Scientist: The target is a YgjP-like metallopeptidase domain-containing protein from the Parcubacteria group, possibly just one domain of it: MLTKWFRMALHLDAIGKAQWLFTKIKFFKQFEGRPIAQYSRKDYLTHRDRAFSLAKERIGHFNGFYGYKFNKINIKNQKTRWGSCSKRGNLNFNYKILFLSQGLSDYIIVHELCHLGEFNHSRKFWNLVAKTVPDYLKIKSELKKTGISFD

The starting binder is a nanobody: EVQLLESGGGLVQAGDSLRLSCAASGRTFRNLAMGWFRQAPGKEREFVAAILGYGDVTYYADSVKGRFTISRDNAKNTVYLQMNSLKPEDTAIYYCAAAVIFSPSGASRPSSYDYWGQGTQVTVSS

Co-folded model of the target and the binder:
């Protein structure tokens, strides 16, 4: 499956000039000559703390409405999942939420938060999501283009 | 849909400063990642700067680092490009661009952006 994220990470652009410029920008910000293979792992490590702060802030905002108790927040480097919620109340988020528009990242936050109220993707679950993200169907459509999903 | 409107272009002398603004409209995709590109006559569109939706992660082309600063005001849905120490080679049409899903690896690629403004002319005379 080809998505914006995977195509961009694999440098599948038509001309190599953009790949060199992007690599040079990342080099000055993040890596001092390290191999390309470590680039995506370093990308996770560079952005993990900022992604955690984003998730914590947005959970605080939305949980002011929902009032759920949760155990902890984890930031993951997963290829196939935006987030998950464990039975123990662990809220897991892909660090790549940092690169989404706020509408999309907020939906991911609310999706996992609402699993504390409804474990399944029932009508009741989506009614909970809609209380703070009424346009979630349009947002789901955009997120499908990434090829990354939920548990 | 999202519409982008640039403003702040004009004619200035080398060494001067200008501040460009890009106002975004639309409700579903609040706080989009935003970029600035420029195009001089006869040249391809060139990356200038980008900023993530939450406002503290920025990217710059080498040619503008230290002179240009990208910033945003999410309450106004507006992104700014502060251009200091302008040079004649900075003369171009400046375009605002927005991405629903930002591409760090493709930040400098126009095809990574979903929405574009009409552009504002910046002319720097010597």
């Amino acid at each position: 499956m080809l998505t914006k994220w995977f195509r961009m990470a694999l440098h599948l652009d038509a001309i190599g000039k953009a790949q060199w410029l992007f690599t040079k920008i990342k080099f000055f910000k993040q890596f001092e000559g390290r191999p390309i293979a470590q680039y995506s792992r370093k990308d996770y490590l560079t952005h993990r703390d900022r992604a955690f702060s984003l998730a914590k802030e947005r959970i605080g905002h939305f949980n002011g409405f929902y009032g759920y108790k949760f155990n902890k927040i984890n930031i993951k480097n997963q290829k196939t999942r935006w987030g998950s919620c464990s039975k123990r109340g662990n809220l897991n988020f892909n660090y790549k939420i940092l690169f989404l528009s706020q509408g999309l990242s907020d939906y991911i936050i609310v999706h996992e938060l609402c699993h504390l109220g409804e474990f399944n993707h029932s009508r009741k679950f989506w009614n909970l999501v809609a209380k703070t993200v009424p346009d979630y169907l349009k947002i789901k459509s955009e997120l499908k283009k990434t090829g990354i999903s939920f548990d | 849909e999202v519409q982008l409107l640039e403003s702040g272009g004009g004619l200035v002398q080398a060494g001067d400063s200008l501040r460009l603004s890009c106002a975004a409209s639309g409700r579903t995709f609040r706080n989009l990642a935003m970029g600035w590109f420029r195009q001089a006559p006869g040249k391809e569109r060139e990356f200038v700067a980008a900023i993530l939706g939450y406002g503290d992660v920025t990217y710059y082309a080498d040619s503008v680092k230290g002179r240009f600063t990208i910033s945003r005001d999410n309450a106004k849905n507006t992104v700014y490009l502060q251009m200091n120490s302008l040079k004649p080679e900075d003369t171009a049409i400046y375009y605002c661009a927005a991405a629903v899903i930002f591409s760090p690896s493709g930040a400098s690629r126009p095809s990574s952006y979903d929405y574009w403004g009409q552009g504002t002319q910046v002319t720097v005379s010597s």

Where do they meet?

Colleague: On a mostly helical surface formed by target residues H47 to R58, L98 to D106 and D135 to T146, which all three CDR loops reach. Numbering is sequential along each chain, with no antibody scheme. Every structure and outcome here is a computational prediction, and no binding has been measured.

Scientist: The first round is P104L, in the binder's CDR3. What happens?

Colleague: The modelled interface deteriorates sharply. The proline rests against target F99, whereas the leucine variant has no reliable placement on the target. Leucine is hydrophobic too, so the proline's compact shape or its restraint on the backbone may be what matters.

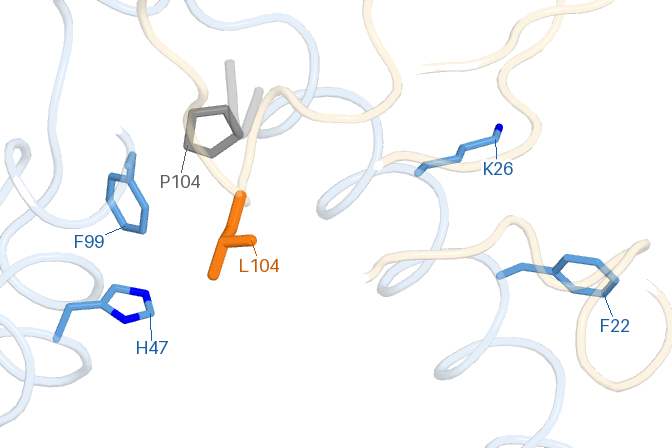
P104L near target F22, K26, H47 and F99, with the old side chain gray, the new one orange and target residues blue. Here and below, any dashes link polar atoms that lie close in one sampled model; some don't hold up in repeat predictions, and the text doesn't count them.

Scientist: And P104F?

Colleague: Predicted binding is far weaker. An aromatic ring could in principle stack on target F99, but the model cannot settle on a complex, and the proline's packing has no dependable replacement.

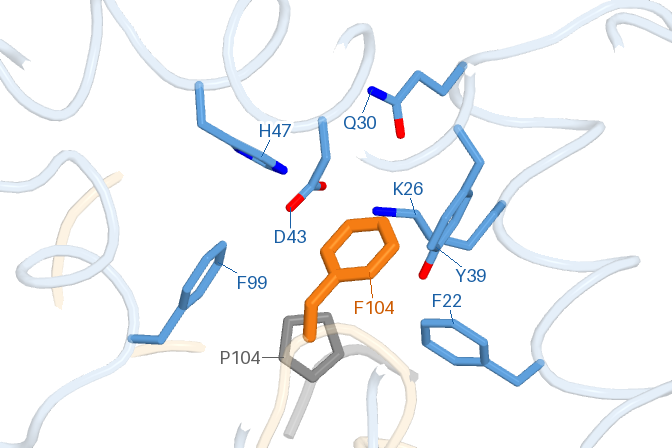
P104F overlaid on the earlier pose, with target Y39, H47 and F99.

Scientist: What about R109K, further along CDR3?

Colleague: It is predicted to be advantageous, and it becomes part of the best design so far. Both side chains are positive, and neither touches the target consistently, so the contacts don't explain the gain.

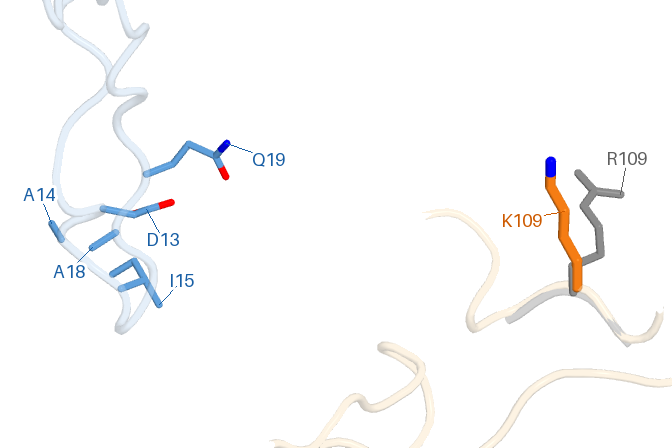
R109K with target D13, I15 and Q19.

Scientist: With K109 in place, how does T28H in CDR1 fare?

Colleague: It is predicted to bind worse, so T28 stays. The threonine hydrogen-bonds to target D135 and lies against I139. Histidine keeps the hydrogen bond but leans on D135 instead of I139, which suggests that the small, branched threonine better serves this mixed polar and hydrophobic spot.

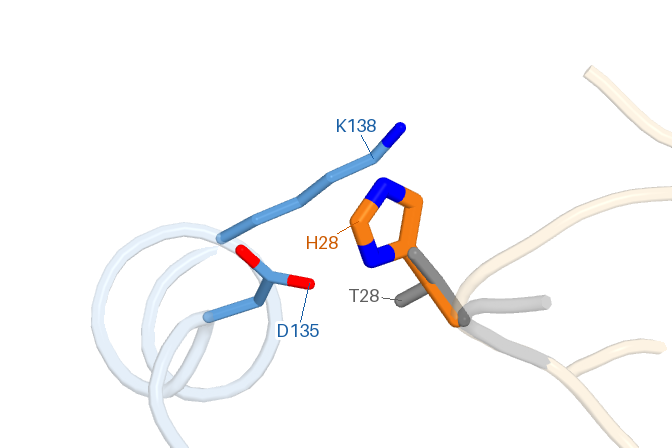
T28H by target D135 and K138, with the old binder overlaid on the new pose.

Scientist: What does I101S do in CDR3?

Colleague: The change is predicted to be severely damaging. The isoleucine nestles among target L100, L104 and T146, and with serine the binding mode becomes uncertain. A small polar side chain probably cannot cover that largely hydrophobic patch.

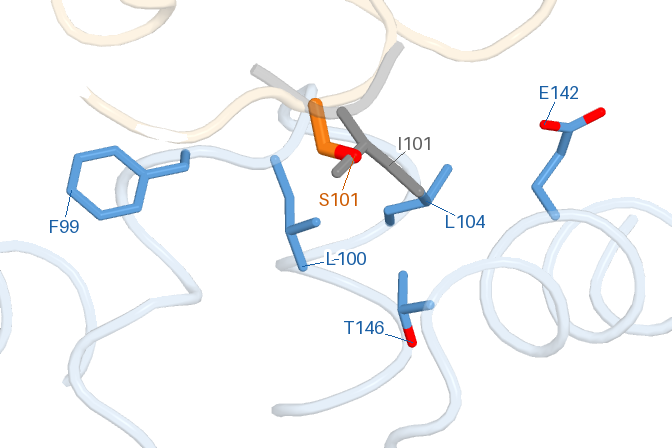
I101S overlaid on the earlier pose, with target L100, L104 and T146.

Scientist: And L52A, in CDR2?

Colleague: Predicted binding is greatly reduced. The leucine presses against target F99, and the alanine variant yields no trustworthy complex. A lone methyl group is likely too short to reach the ring.

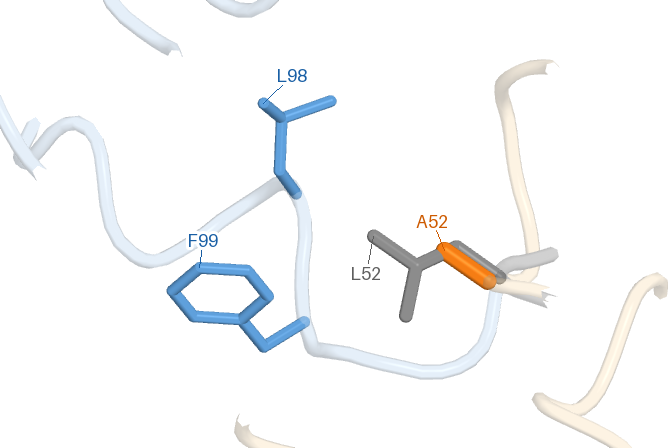
L52A overlaid on the earlier pose, with target L98 and F99.

Scientist: How does P104L behave now that the binder carries K109?

Colleague: Predicted binding is again far weaker. The proline's contact with target F99 gives way to an unresolved pose, so the lysine does nothing evident to accommodate leucine here.

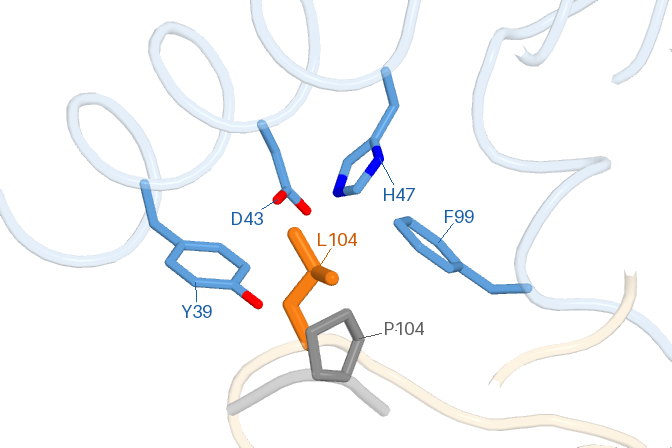
P104L overlaid on the earlier pose, with target Y39, D43, H47 and F99.

Scientist: What comes of F29Y, in CDR1?

Colleague: It is predicted to be tolerated, with binding about unchanged, and F29 is retained. Phenylalanine lies against target L104, K138 and E142, while tyrosine keeps only L104. The binder also shifts, bringing its Y54 against target S53 and L98, which may offset the loss.

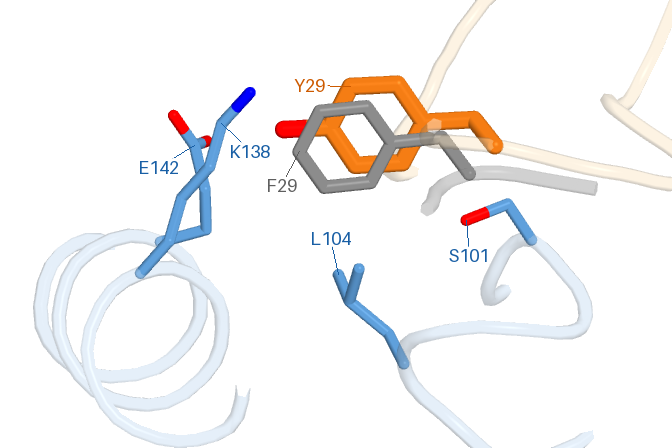
F29Y with target L104, K138 and E142.

Scientist: And I101G?

Colleague: The modelled interface deteriorates badly. Glycine has no side chain to offer target L100, L104 and T146, and no convincing pose emerges. Together with the serine result, this points to a need for hydrophobic bulk, though glycine may also loosen the loop.

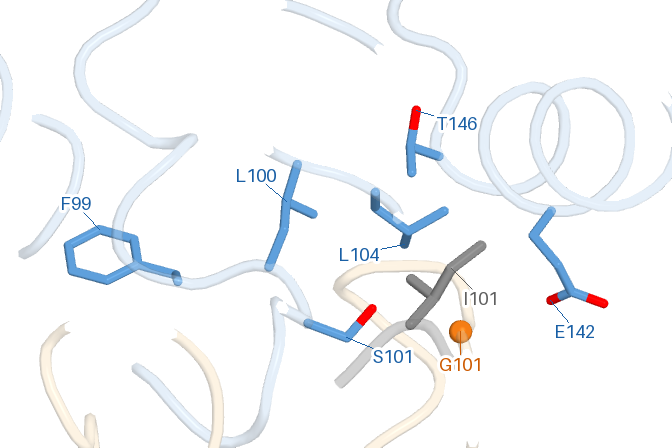
I101G with target L100, L104 and T146.

Scientist: What about D56W, in CDR2?

Colleague: That variant is predicted to bind far worse. The aspartate sits against target R50 and forms a salt bridge with it, while tryptophan leaves the binder without a well-defined position. The charge disappears and a large ring arrives at once, so this round cannot separate their effects.

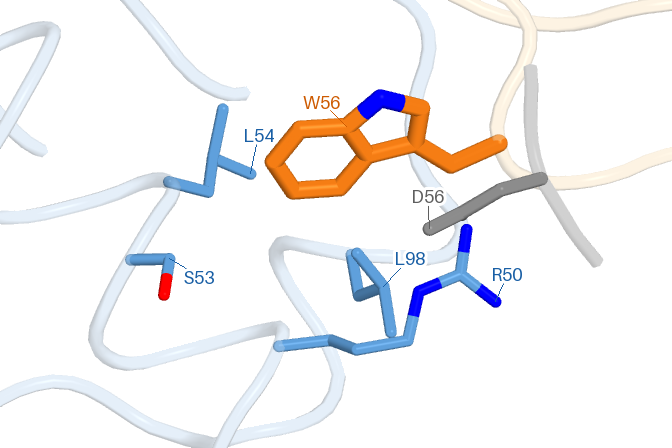
D56W with target R50, S53, L54 and L98.

Scientist: How does F29I turn out?

Colleague: Predicted binding is much reduced. The ring's contacts with target L104, K138 and E142 are replaced by no arrangement the model can vouch for. Since tyrosine is tolerated, a flat aromatic shape seems to count for more here than hydrophobicity alone.

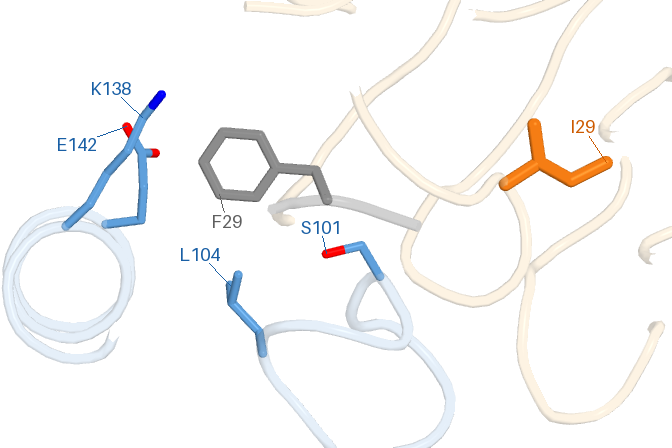
F29I overlaid on the earlier pose, with target L104, K138 and E142.

Scientist: And D56N?

Colleague: Predicted binding is far stronger, and the best design so far is now R109K/D56N. The salt bridge to target R50 disappears, and the asparagine has no lasting target contact. The pose shifts, so that binder F29 gains backbone-to-backbone hydrogen bonds with target Q102 and G103, and binder Y54 meets S53. Meanwhile, F29 leaves target K138 and binder V57 leaves H47.

Giving up the salt bridge may let the nanobody seat itself better elsewhere. It also suggests that tryptophan's problem is its bulk, since the charge is dispensable.

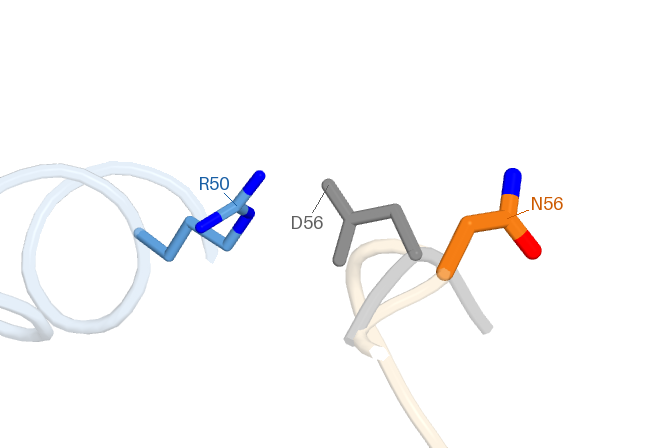
D56N with target R50.

Scientist: On that background, what does N31L do in CDR1?

Colleague: It is predicted to be highly damaging. The asparagine both touches and hydrogen-bonds to target Q102, and with leucine the placement is unreliable. Leucine is similar in size, but its side chain cannot hydrogen-bond, which probably makes it a poor partner for glutamine.

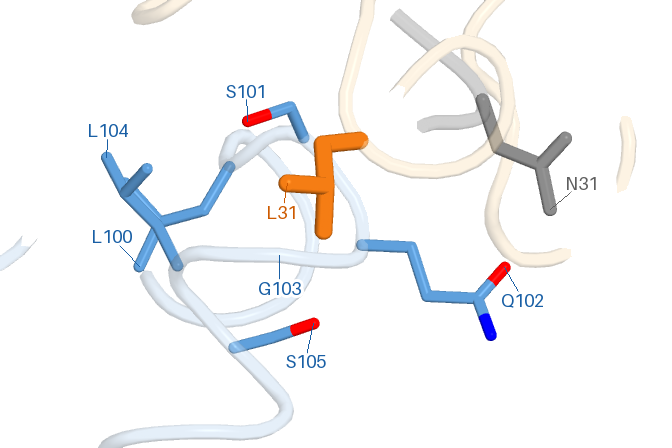
N31L overlaid on the earlier pose, with target S101, Q102 and G103.

Scientist: And next door, R30K?

Colleague: Predicted binding is far weaker. The arginine forms a salt bridge with target D106, despite lying near the similarly charged R58, and its backbone bonds to Q102. Lysine keeps only that backbone bond. The binder moves, losing the hydrogen bonds from F29 to target Q102 and G103, and one between V100 and target S101. Arginine's longer reach and broad guanidinium group may hold CDR1 in place in a way that charge alone cannot.

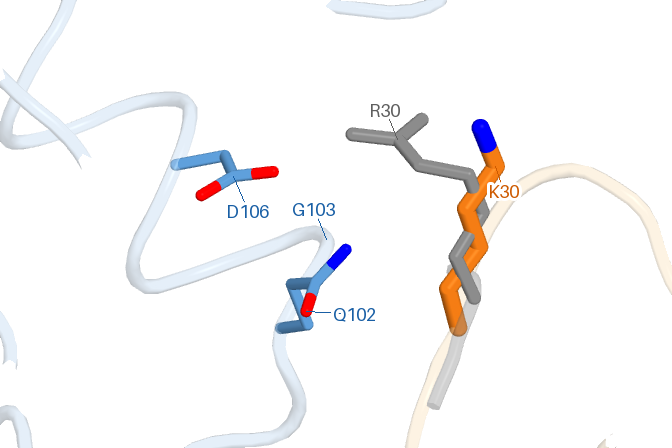
R30K with target Q102, G103 and D106.

Scientist: What happens with Y54R, in CDR2?

Colleague: The modelled interface deteriorates markedly. The tyrosine lies across target S53, L54 and L98 and hydrogen-bonds to E57, while the arginine variant finds no clear pose. Arginine could conceivably pair with E57, but it likely covers the leucines poorly and brings positive charge near target R50 and R58.

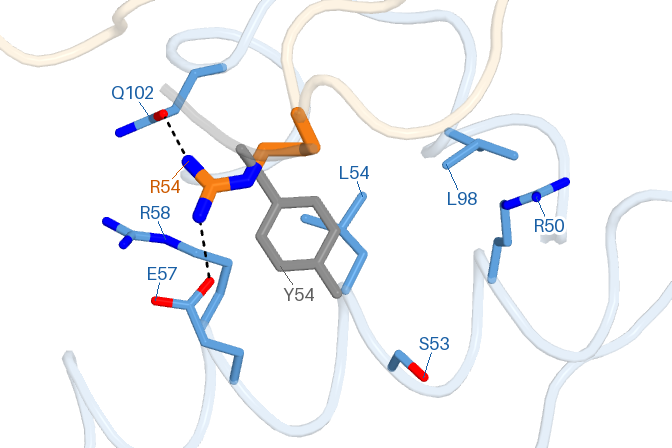
Y54R with target R50, S53, L54, E57, R58 and L98.

Scientist: And P104Y?

Colleague: It is predicted to bind much worse. As with leucine and phenylalanine, the proline's packing against target F99 gives way to an uncertain complex. All these replacements are larger and free the backbone, so crowding and loss of loop shape both remain plausible.

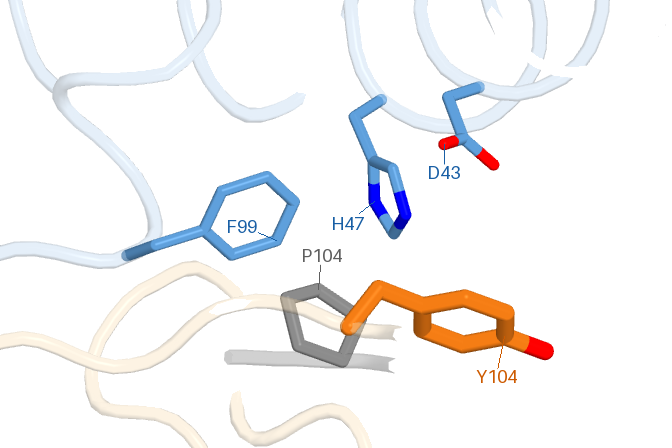
P104Y overlaid on the earlier pose, with target D43, H47 and F99.

Scientist: What about G55S, in CDR2?

Colleague: Predicted binding is sharply reduced. The glycine's backbone hydrogen-bonds to target R50, and the serine variant has no dependable docking position. Serine has the same backbone groups, so the loop may need a conformation or a close approach that only glycine allows.

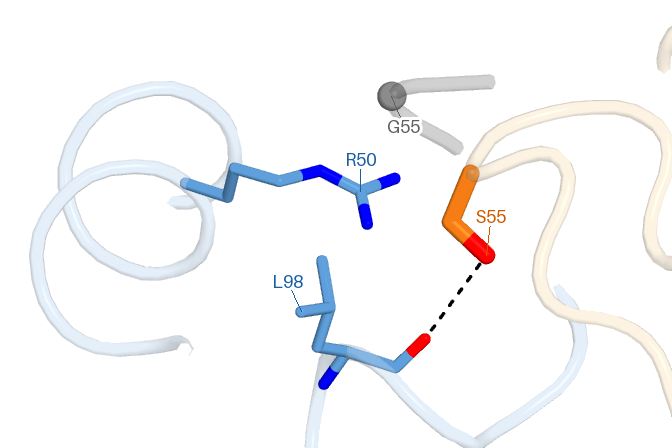
G55S with target R50 and L98.

Scientist: Which design comes out best overall?

Colleague: D56N/R109K, which has a well-defined modelled interface and is predicted to bind far better than the starting nanobody: EVQLLESGGGLVQAGDSLRLSCAASGRTFRNLAMGWFRQAPGKEREFVAAILGYGNVTYYADSVKGRFTISRDNAKNTVYLQMNSLKPEDTAIYYCAAAVIFSPSGASKPSSYDYWGQGTQVTVSS

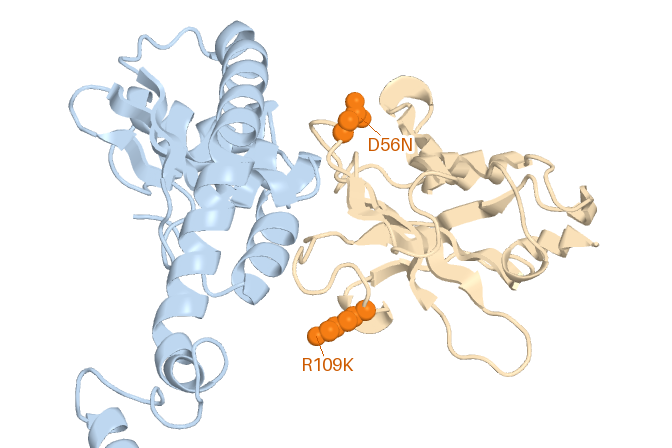
The final complex, with the target pale blue, the binder pale orange and the changed side chains N56 and K109 as orange spheres.

Scientist: So what does this target want from a binder?

Colleague: The predictions favor close hydrophobic packing around target L98, F99, L100 and L104. On the binder, that means a bulky aliphatic side chain at 52 and 101, an aromatic ring at 29, proline at 104, and tyrosine at 54, which also hydrogen-bonds to target E57. Binder V100 and F102 add packing and backbone bonds to target S101 and F99, though no round tests them.

Around that core, they favor specific polar partners: binder T28 for target D135, R30 for D106, N31 for Q102, and the backbone of G55 for R50. Neutral asparagine is preferred at 56 and lysine at 109, although neither holds a steady contact.

The changes to avoid, by these predictions, are shrinking 52 or 101, enlarging 55 or 104, removing the ring at 29 or 54, and putting histidine at 28, leucine at 31 or tryptophan at 56. Even lysine for arginine at 30 is costly in the model, while the salt bridge to target R50 is worth giving up. Each contact is best judged by its effect on the whole pose.